# Side-chain swaps in a nanobody designed against FlgN

The target was the FlgN protein from Clostridia.

Target sequence: MAEYVAGLENNLQQQIAFYRQLVELEQEKQKALVDNVIEKIESITAQEEKILLEVGQLEEERLYWAEFFGKEVGKKAEDITLTDLIQYSPGFEPIGQEFEKAISQLKNLHEINAKLLKSALSIADFTLRLLTGQKHTTYSNPSNKGVKNEFSQNNLINKSI

Starting nanobody sequence: QVQLQESGGGLVQPGSSLRLSCAASGFDFENENMHWVRQAPGKGPEWVSSISGSSSPTNYATSVKGRFSISRDNPSKTLYLQMNSLRPEDSAVYYCAAFIREPKGEKGKLTMYRGQGTQVTVSS

Backbone model:
Amino acid sequence: MAEYVAGLENNLQQQIAFYRQLVELEQEKQKALVDNVIEKIESITAQEEKILLEVGQLEEERLYWAEFFGKEVGKKAEDITLTDLIQYSPGFEPIGQEFEKAISQLKNLHEINAKLLKSALSIADFTLRLLTGQKHTTYSNPSNKGVKNEFSQNNLINKSI
Amino acid sequence: QVQLQESGGGLVQPGSSLRLSCAASGFDFENENMHWVRQAPGKGPEWVSSISGSSSPTNYATSVKGRFSISRDNPSKTLYLQMNSLRPEDSAVYYCAAFIREPKGEKGKLTMYRGQGTQVTVSS
């Protein structure tokens, strides 16, 4: 039992560290969006994508350790909650608090940054229509070669981040 | 095919040092997190240490922190565990491990692969 708990605790602490990095990156992305520094936005997005891959791998590894804990308490790995872990080891309580804090911060920052990106794309499209004299410009994800590189729906170029 | 082979174990006295090695093949070693896991007789697996594909960050179980050091050499596809100040409670079979999804893609199953293990016995 204690063997699996140490693996779970370490995994969750690593995930928290990555989520804190994402929060810092989203804060820097907000500055880059306000200042319209496209290269910085692209660099930050690439770093975030790498971190999300690492978090995904950590989450799958967490389920491996959770399976052993679940056998001891009669639950499936995916049904193990933080409450279950806290009851076994109170050291998980501050971990849960840090998780909730980081995830809440990240959600709020991501939502703001998605709105800033949509506004920037709308302004670029309007400007292009004015310069071409057309009522309907071909969309770009504003978004032609001089404006961006391309995303649909909410990356830097055409997908929300 | 994923292959992992541990070596470097042995019988040593308390306070001694050992360096374990793990030769890896059959997967994208440089892009996978690697782990050391140990298992004493009659016990479940115990996580010991982890290292990312880029060699940082590293992490250790509390019971070995400050005594063990994990490292990797990506060109030679080799994982290492330097074990210092060994104690009788460190006696176990040591495995290097990787968590690999097969088949690749969202619907593949994550499997922990490990080698045959190397025995470490710390005895006075």

All structures were computer models, and the effects on binding were predicted from them rather than measured.

## Positions across the binder's CDR loops

The first variant carried the binder swaps p.His35Val + p.Leu110Lys, in CDR1 and CDR3 (numbered sequentially along each chain). Neither original residue had assignable contacts, because the starting design could not be placed reliably on the target. The pair was read as a probable loss in predicted affinity. The variant also lacked a dependable placement, and the starting design remained the parent sequence, the best design so far.

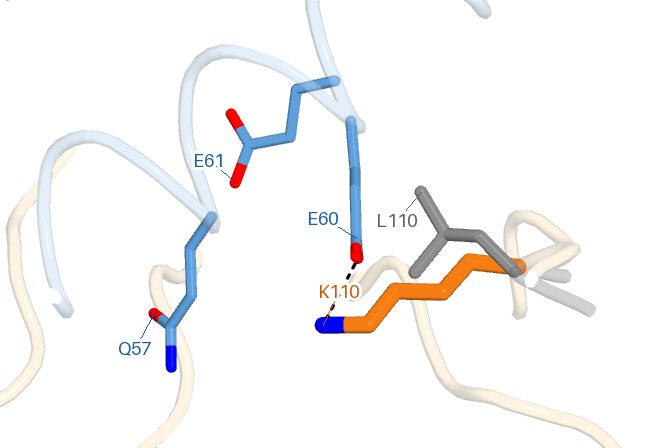
Binder swap p.Leu110Lys is shown with the old side chain in gray, the new one in orange and target Gln57, Glu60 and Glu61 in blue. Here and below, any dashes link polar atoms that lie close in one sampled model; the description keeps to bonds found in a majority of the models.

In p.Asn33Asp + p.Asn59Gln, two asparagines with no known partners became an acid in CDR1 and a longer amide in CDR2. Set against the parent sequence, this variant was predicted to bind less well. Its position stayed uncertain, so no contact explained the decline.

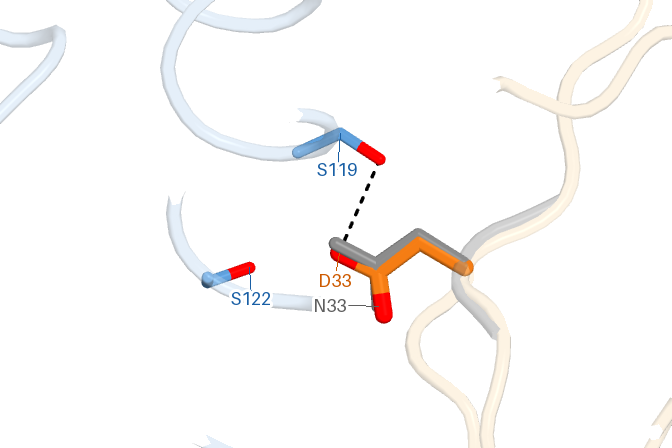
Swap p.Asn33Asp is shown with target Ser119 and Ser122, the parent overlaid on the variant's pose.

The CDR3 pair p.Phe99Arg + p.Arg101Ile moved a positive charge from position 101 to 99, neither of which had defined contacts. The modelled complex was likely looser than that of the parent sequence, and no clear binding mode emerged.

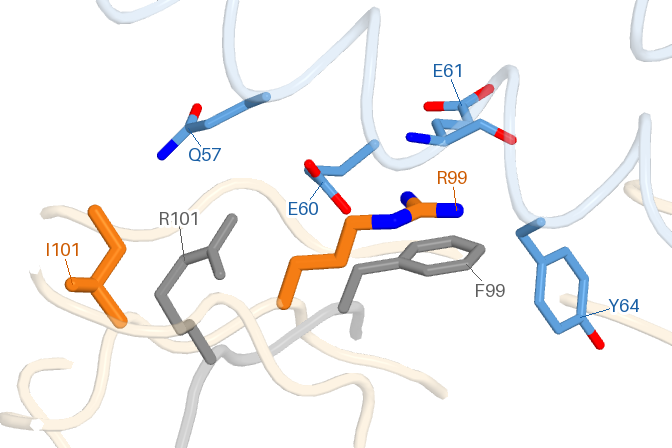
Swaps p.Phe99Arg + p.Arg101Ile are shown with target Gln57, Glu60, Glu61 and Tyr64.

With p.Phe99Lys + p.Leu110Tyr, two hydrophobic CDR3 residues of undetermined role gave way to a flexible cation and a polar aromatic. The prediction pointed to a loss in affinity. The binder again had no settled site, leaving the cause open.

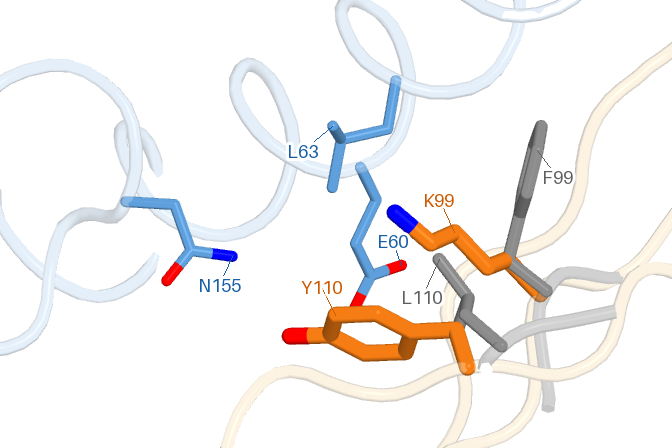
Swaps p.Phe99Lys + p.Leu110Tyr are shown with target Glu60, Leu63 and Asn155, the parent overlaid on the variant's pose.

The swaps p.Asn33Gln + p.Arg101Gly lengthened a CDR1 amide and removed a CDR3 side chain, both without established partners. Computed binding was inferior to that of the parent sequence. The model was too uncertain to suggest why.

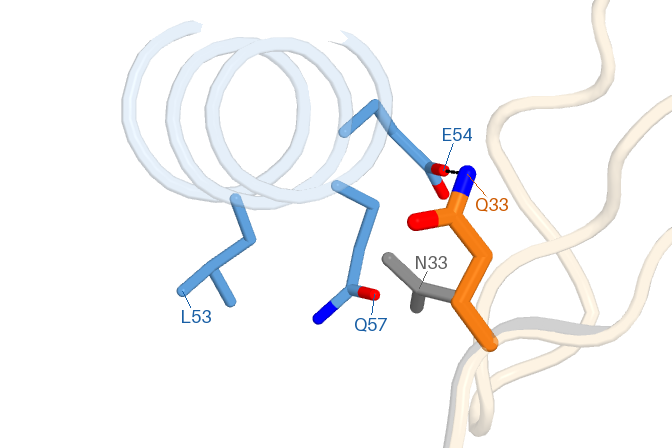
Swap p.Asn33Gln is shown with target Leu53, Glu54 and Gln57, the parent overlaid on the variant's pose.

## CDR2 position 59 and CDR3 position 99

The pair p.Asn59Asp + p.Phe99Leu put a negative charge in CDR2 and a smaller, branched hydrophobe in CDR3, at positions whose contacts were unresolved. The resulting complex was predicted to be looser than with the parent sequence. It yielded no trustworthy contacts to interpret.

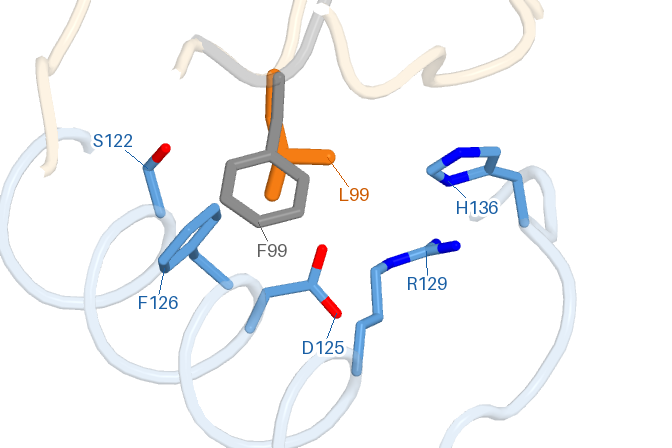
Swap p.Phe99Leu is shown with target Ser122, Asp125, Phe126, Arg129 and His136, the parent overlaid on the variant's pose.

At the same two positions, p.Asn59His + p.Phe99Tyr introduced an imidazole and added a hydroxyl to the aromatic ring. The likely result was a drop in modelled affinity. The binder's placement remained too doubtful to account for it.

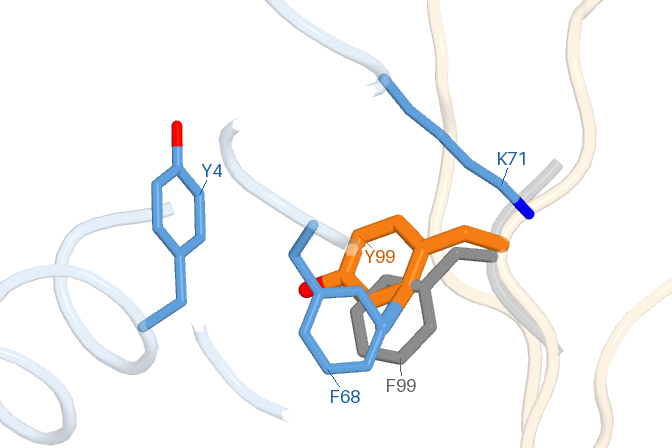
Swap p.Phe99Tyr is shown with target Tyr4, Phe68 and Lys71, the parent overlaid on the variant's pose.

In p.Asn59Thr + p.Phe99Leu, those residues became a small, branched alcohol and an aliphatic hydrophobe. Compared with the parent sequence, the variant showed superior predicted binding, and both swaps were carried forward. The binder now occupied a defined site on the target's helices, with its Thr59 against target Gln14 and its Leu99 against target Glu61, Tyr64 and Trp65. Leucine plausibly suited the nonpolar faces of the two aromatic rings. However, it had also been present in the unfavorable Asp59 variant, so alongside Leu99, threonine was preferred to aspartate. A compact, neutral residue may have been easier to bury than a carboxylate on this acid-rich face.

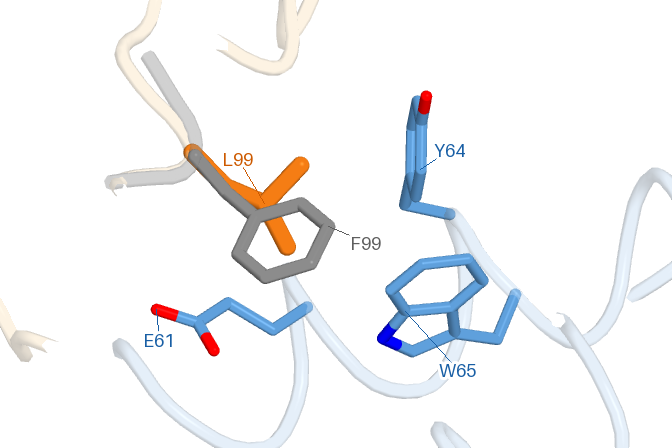
Swap p.Phe99Leu is shown with target Glu61, Tyr64 and Trp65, the parent overlaid on the variant's pose.

## CDR2 and CDR3 against the target helices

The pair p.Ser52Asp + p.Arg101Ser replaced a CDR2 serine that rested on target Phe18 and a CDR3 arginine that formed a salt bridge with target Glu60. The complex was expected to be far looser than with the new parent sequence, and the binder no longer held a defined position. Loss of the salt bridge, a charge beside a nonpolar ring, or both could have been responsible.

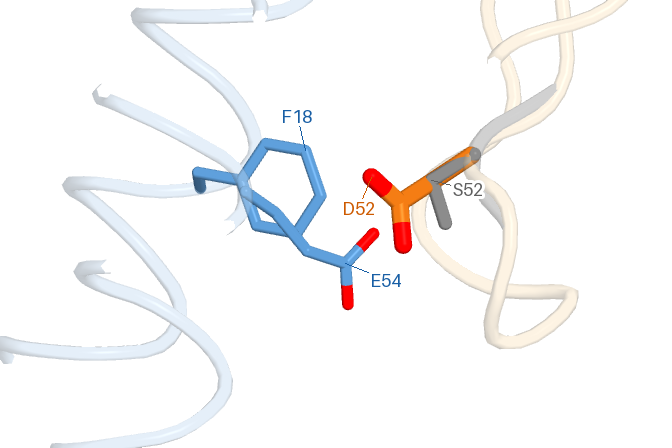
Swap p.Ser52Asp is shown with target Phe18 and Glu54, the variant overlaid on the parent's pose.

Within CDR2, p.Ser56Thr + p.Thr59Val altered a serine hydrogen-bonded to target Gln21 and the threonine lying against target Gln14. This was read as a large loss in predicted affinity, and no new contacts could be assigned. Valine resembles threonine in shape but lacks its hydroxyl, which may have mattered beside a target amide. The added branch at binder position 56 could equally have disturbed the hydrogen bond.

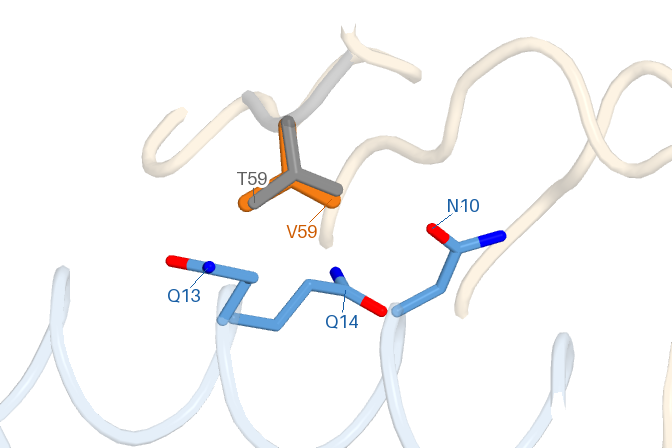
Swap p.Thr59Val is shown with target Asn10, Gln13 and Gln14, the variant overlaid on the parent's pose.

The swaps p.Ser52Lys + p.Leu110Asn changed the serine at target Phe18 and a CDR3 leucine nestled against target Glu60, Glu61 and Tyr64. Against the parent sequence, computed binding was far inferior, and the placement became unreliable. Lysine may have been too long for the space, while asparagine would probably have covered the tyrosine ring and glutamate methylenes less well than leucine.

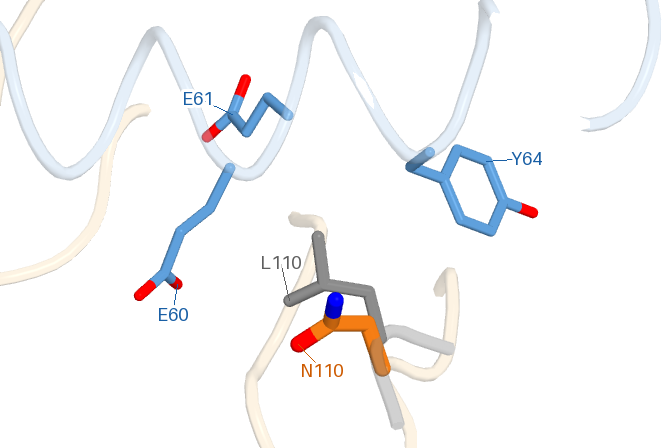
Swap p.Leu110Asn is shown with target Glu60, Glu61 and Tyr64, the variant overlaid on the parent's pose.

## CDR1 beside target Gln57 and Glu61

In p.Glu32Val + p.Ser52Leu, hydrophobes replaced a CDR1 glutamate hydrogen-bonded to target Gln57 and the CDR2 serine touching target Phe18. The modelled complex was likely much looser than that of the parent sequence and had no dependable geometry. Valine could not supply a side-chain hydrogen bond. Aspartate, lysine and leucine at binder position 52 had now all accompanied large predicted losses, suggesting limited room there, although none was tested alone.

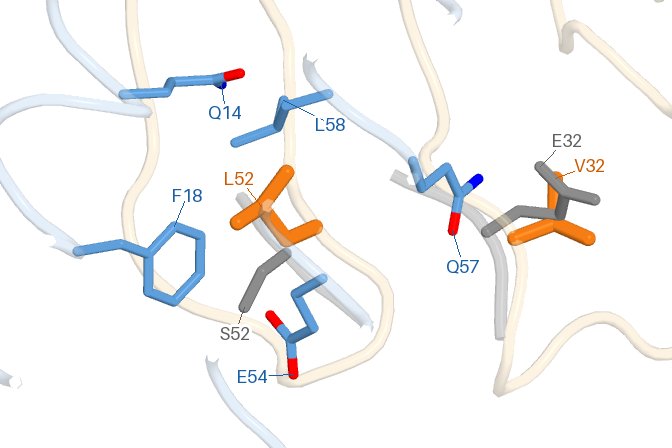
Swaps p.Glu32Val + p.Ser52Leu are shown with target Gln14, Phe18, Glu54, Gln57 and Leu58.

The pair p.Asn33Gln + p.Ile51Tyr extended a CDR1 asparagine that lay against and hydrogen-bonded to target Glu61, and enlarged a CDR2 isoleucine that only grazed target Gln14. The prediction indicated a steep fall in affinity, with no stable placement. The longer amide may have overshot its partner, or the tyrosine may have distorted CDR2.

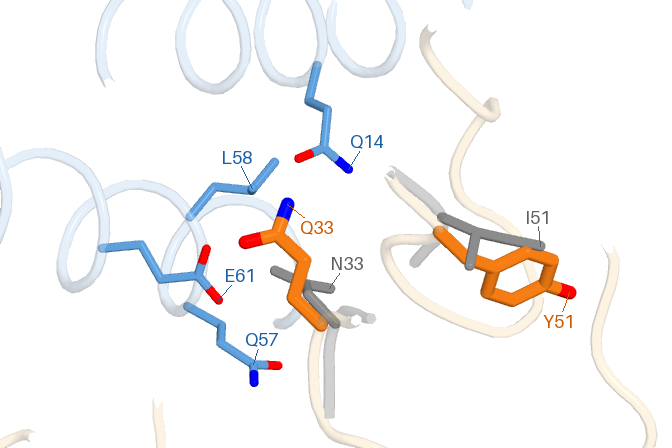
Swaps p.Asn33Gln + p.Ile51Tyr are shown with target Gln14, Gln57, Leu58 and Glu61, the variant overlaid on the parent's pose.

With p.Glu32Ser + p.Asn33Val, the CDR1 residues hydrogen-bonded to target Gln57 and Glu61 changed together. Predicted binding fell far below that of the parent sequence, and the new contacts were unresolved. Serine probably lacked the reach of glutamate, and valine offered the target's carboxylate no side-chain donor.

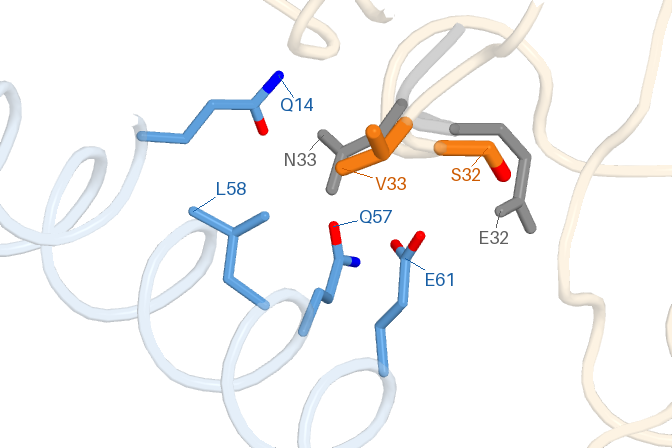
Swaps p.Glu32Ser + p.Asn33Val are shown with target Gln14, Gln57, Leu58 and Glu61.

## CDR2 around target Phe18 and Gln21

The swaps p.Pro57Val + p.Thr111Arg replaced a CDR2 proline seated on target Ala17 and Phe18 and a CDR3 threonine with no persistent target contact. The complex was predicted to be far tighter than with the parent sequence, and both swaps were carried forward. Binder Val57 kept the proline's partners and also reached target Gln14, whereas binder Arg111 made no lasting contact. Hydrogen bonds appeared between binder Asn33 and target Gln14, the binder Ser56 backbone and target Gln21, and binder Thr59 and target Asn10. Removing the proline ring may have let CDR2 settle closer while preserving hydrophobic packing. The arginine might also have helped through longer-range attraction to the acidic surface, and the two effects were not separated.

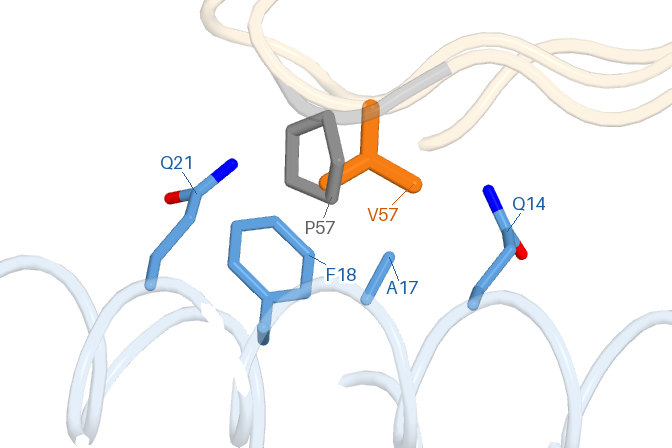
Swap p.Pro57Val is shown with target Gln14, Ala17, Phe18 and Gln21.

In p.Ser52Lys + p.Ser56Leu, larger residues replaced two CDR2 serines, the first touching target Phe18 and the second bonded through its backbone to target Gln21. This was read as a large loss in predicted affinity relative to the updated parent sequence, and the binder's position became uncertain. Leucine could in principle have kept a backbone hydrogen bond, so crowding or an altered loop shape seemed a plausible cause.

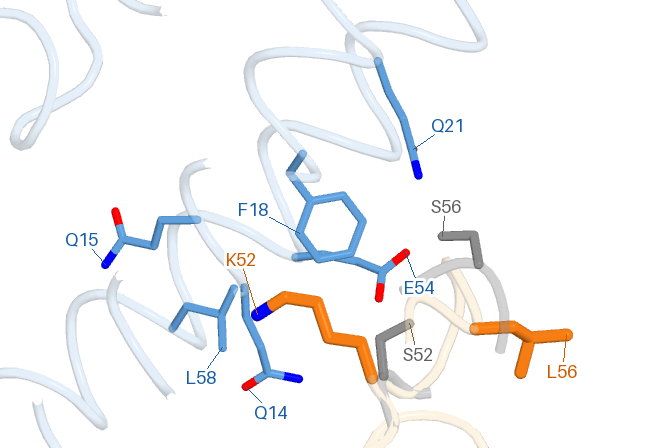
Swaps p.Ser52Lys + p.Ser56Leu are shown with target Gln14, Gln15, Phe18, Gln21, Glu54 and Leu58, the variant overlaid on the parent's pose.

## The interface as a whole

The best design carried p.Pro57Val + p.Asn59Thr + p.Phe99Leu + p.Thr111Arg. It was predicted to bind far better than the starting design, with moderate confidence in the modelled interface.

Final nanobody sequence: QVQLQESGGGLVQPGSSLRLSCAASGFDFENENMHWVRQAPGKGPEWVSSISGSSSVTTYATSVKGRFSISRDNPSKTLYLQMNSLRPEDSAVYYCAALIREPKGEKGKLRMYRGQGTQVTVSS

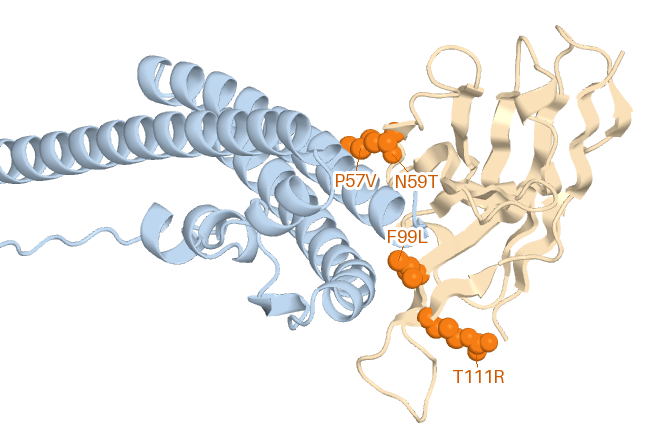
The whole final complex is shown with the target in pale blue, the binder in pale orange and the side chains that differ from the start as orange spheres.

The predictions favored moderately sized hydrophobic side chains over two aromatic patches of FlgN. Binder Val57 covered target Ala17 and Phe18, with the small binder Ser52 alongside, while binder Leu99, Leu110 and Met112 together covered target Tyr64 and Trp65. From the binder's framework, Pro45 and Trp47 met target Glu3 and Asn10, respectively.

Around these patches, the models favored short, neutral hydrogen-bonding residues. Binder Asn33 linked target Gln14 and Glu61, binder Ser50 and Thr59 engaged target Asn10, and binder Ser54 engaged target Glu54. Backbone hydrogen bonds joined binder Asn31 and Ser56 to target Gln57 and Gln21, and binder Arg101 supplied a positive partner for target Glu60. Binder Glu32 ended near the like charge of target Glu61, a possible liability, although neither variant that replaced it was favored.

The changes to avoid, judged only from paired swaps, were bulk or charge at binder position 52, larger residues at 56, loss of the hydroxyl at 59, polar replacements for Leu110, and removal of Asn33 or Arg101. Overall, the predictions favored aliphatic packing on the target's aromatic rings, bordered by compact polar contacts to its amides and carboxylates.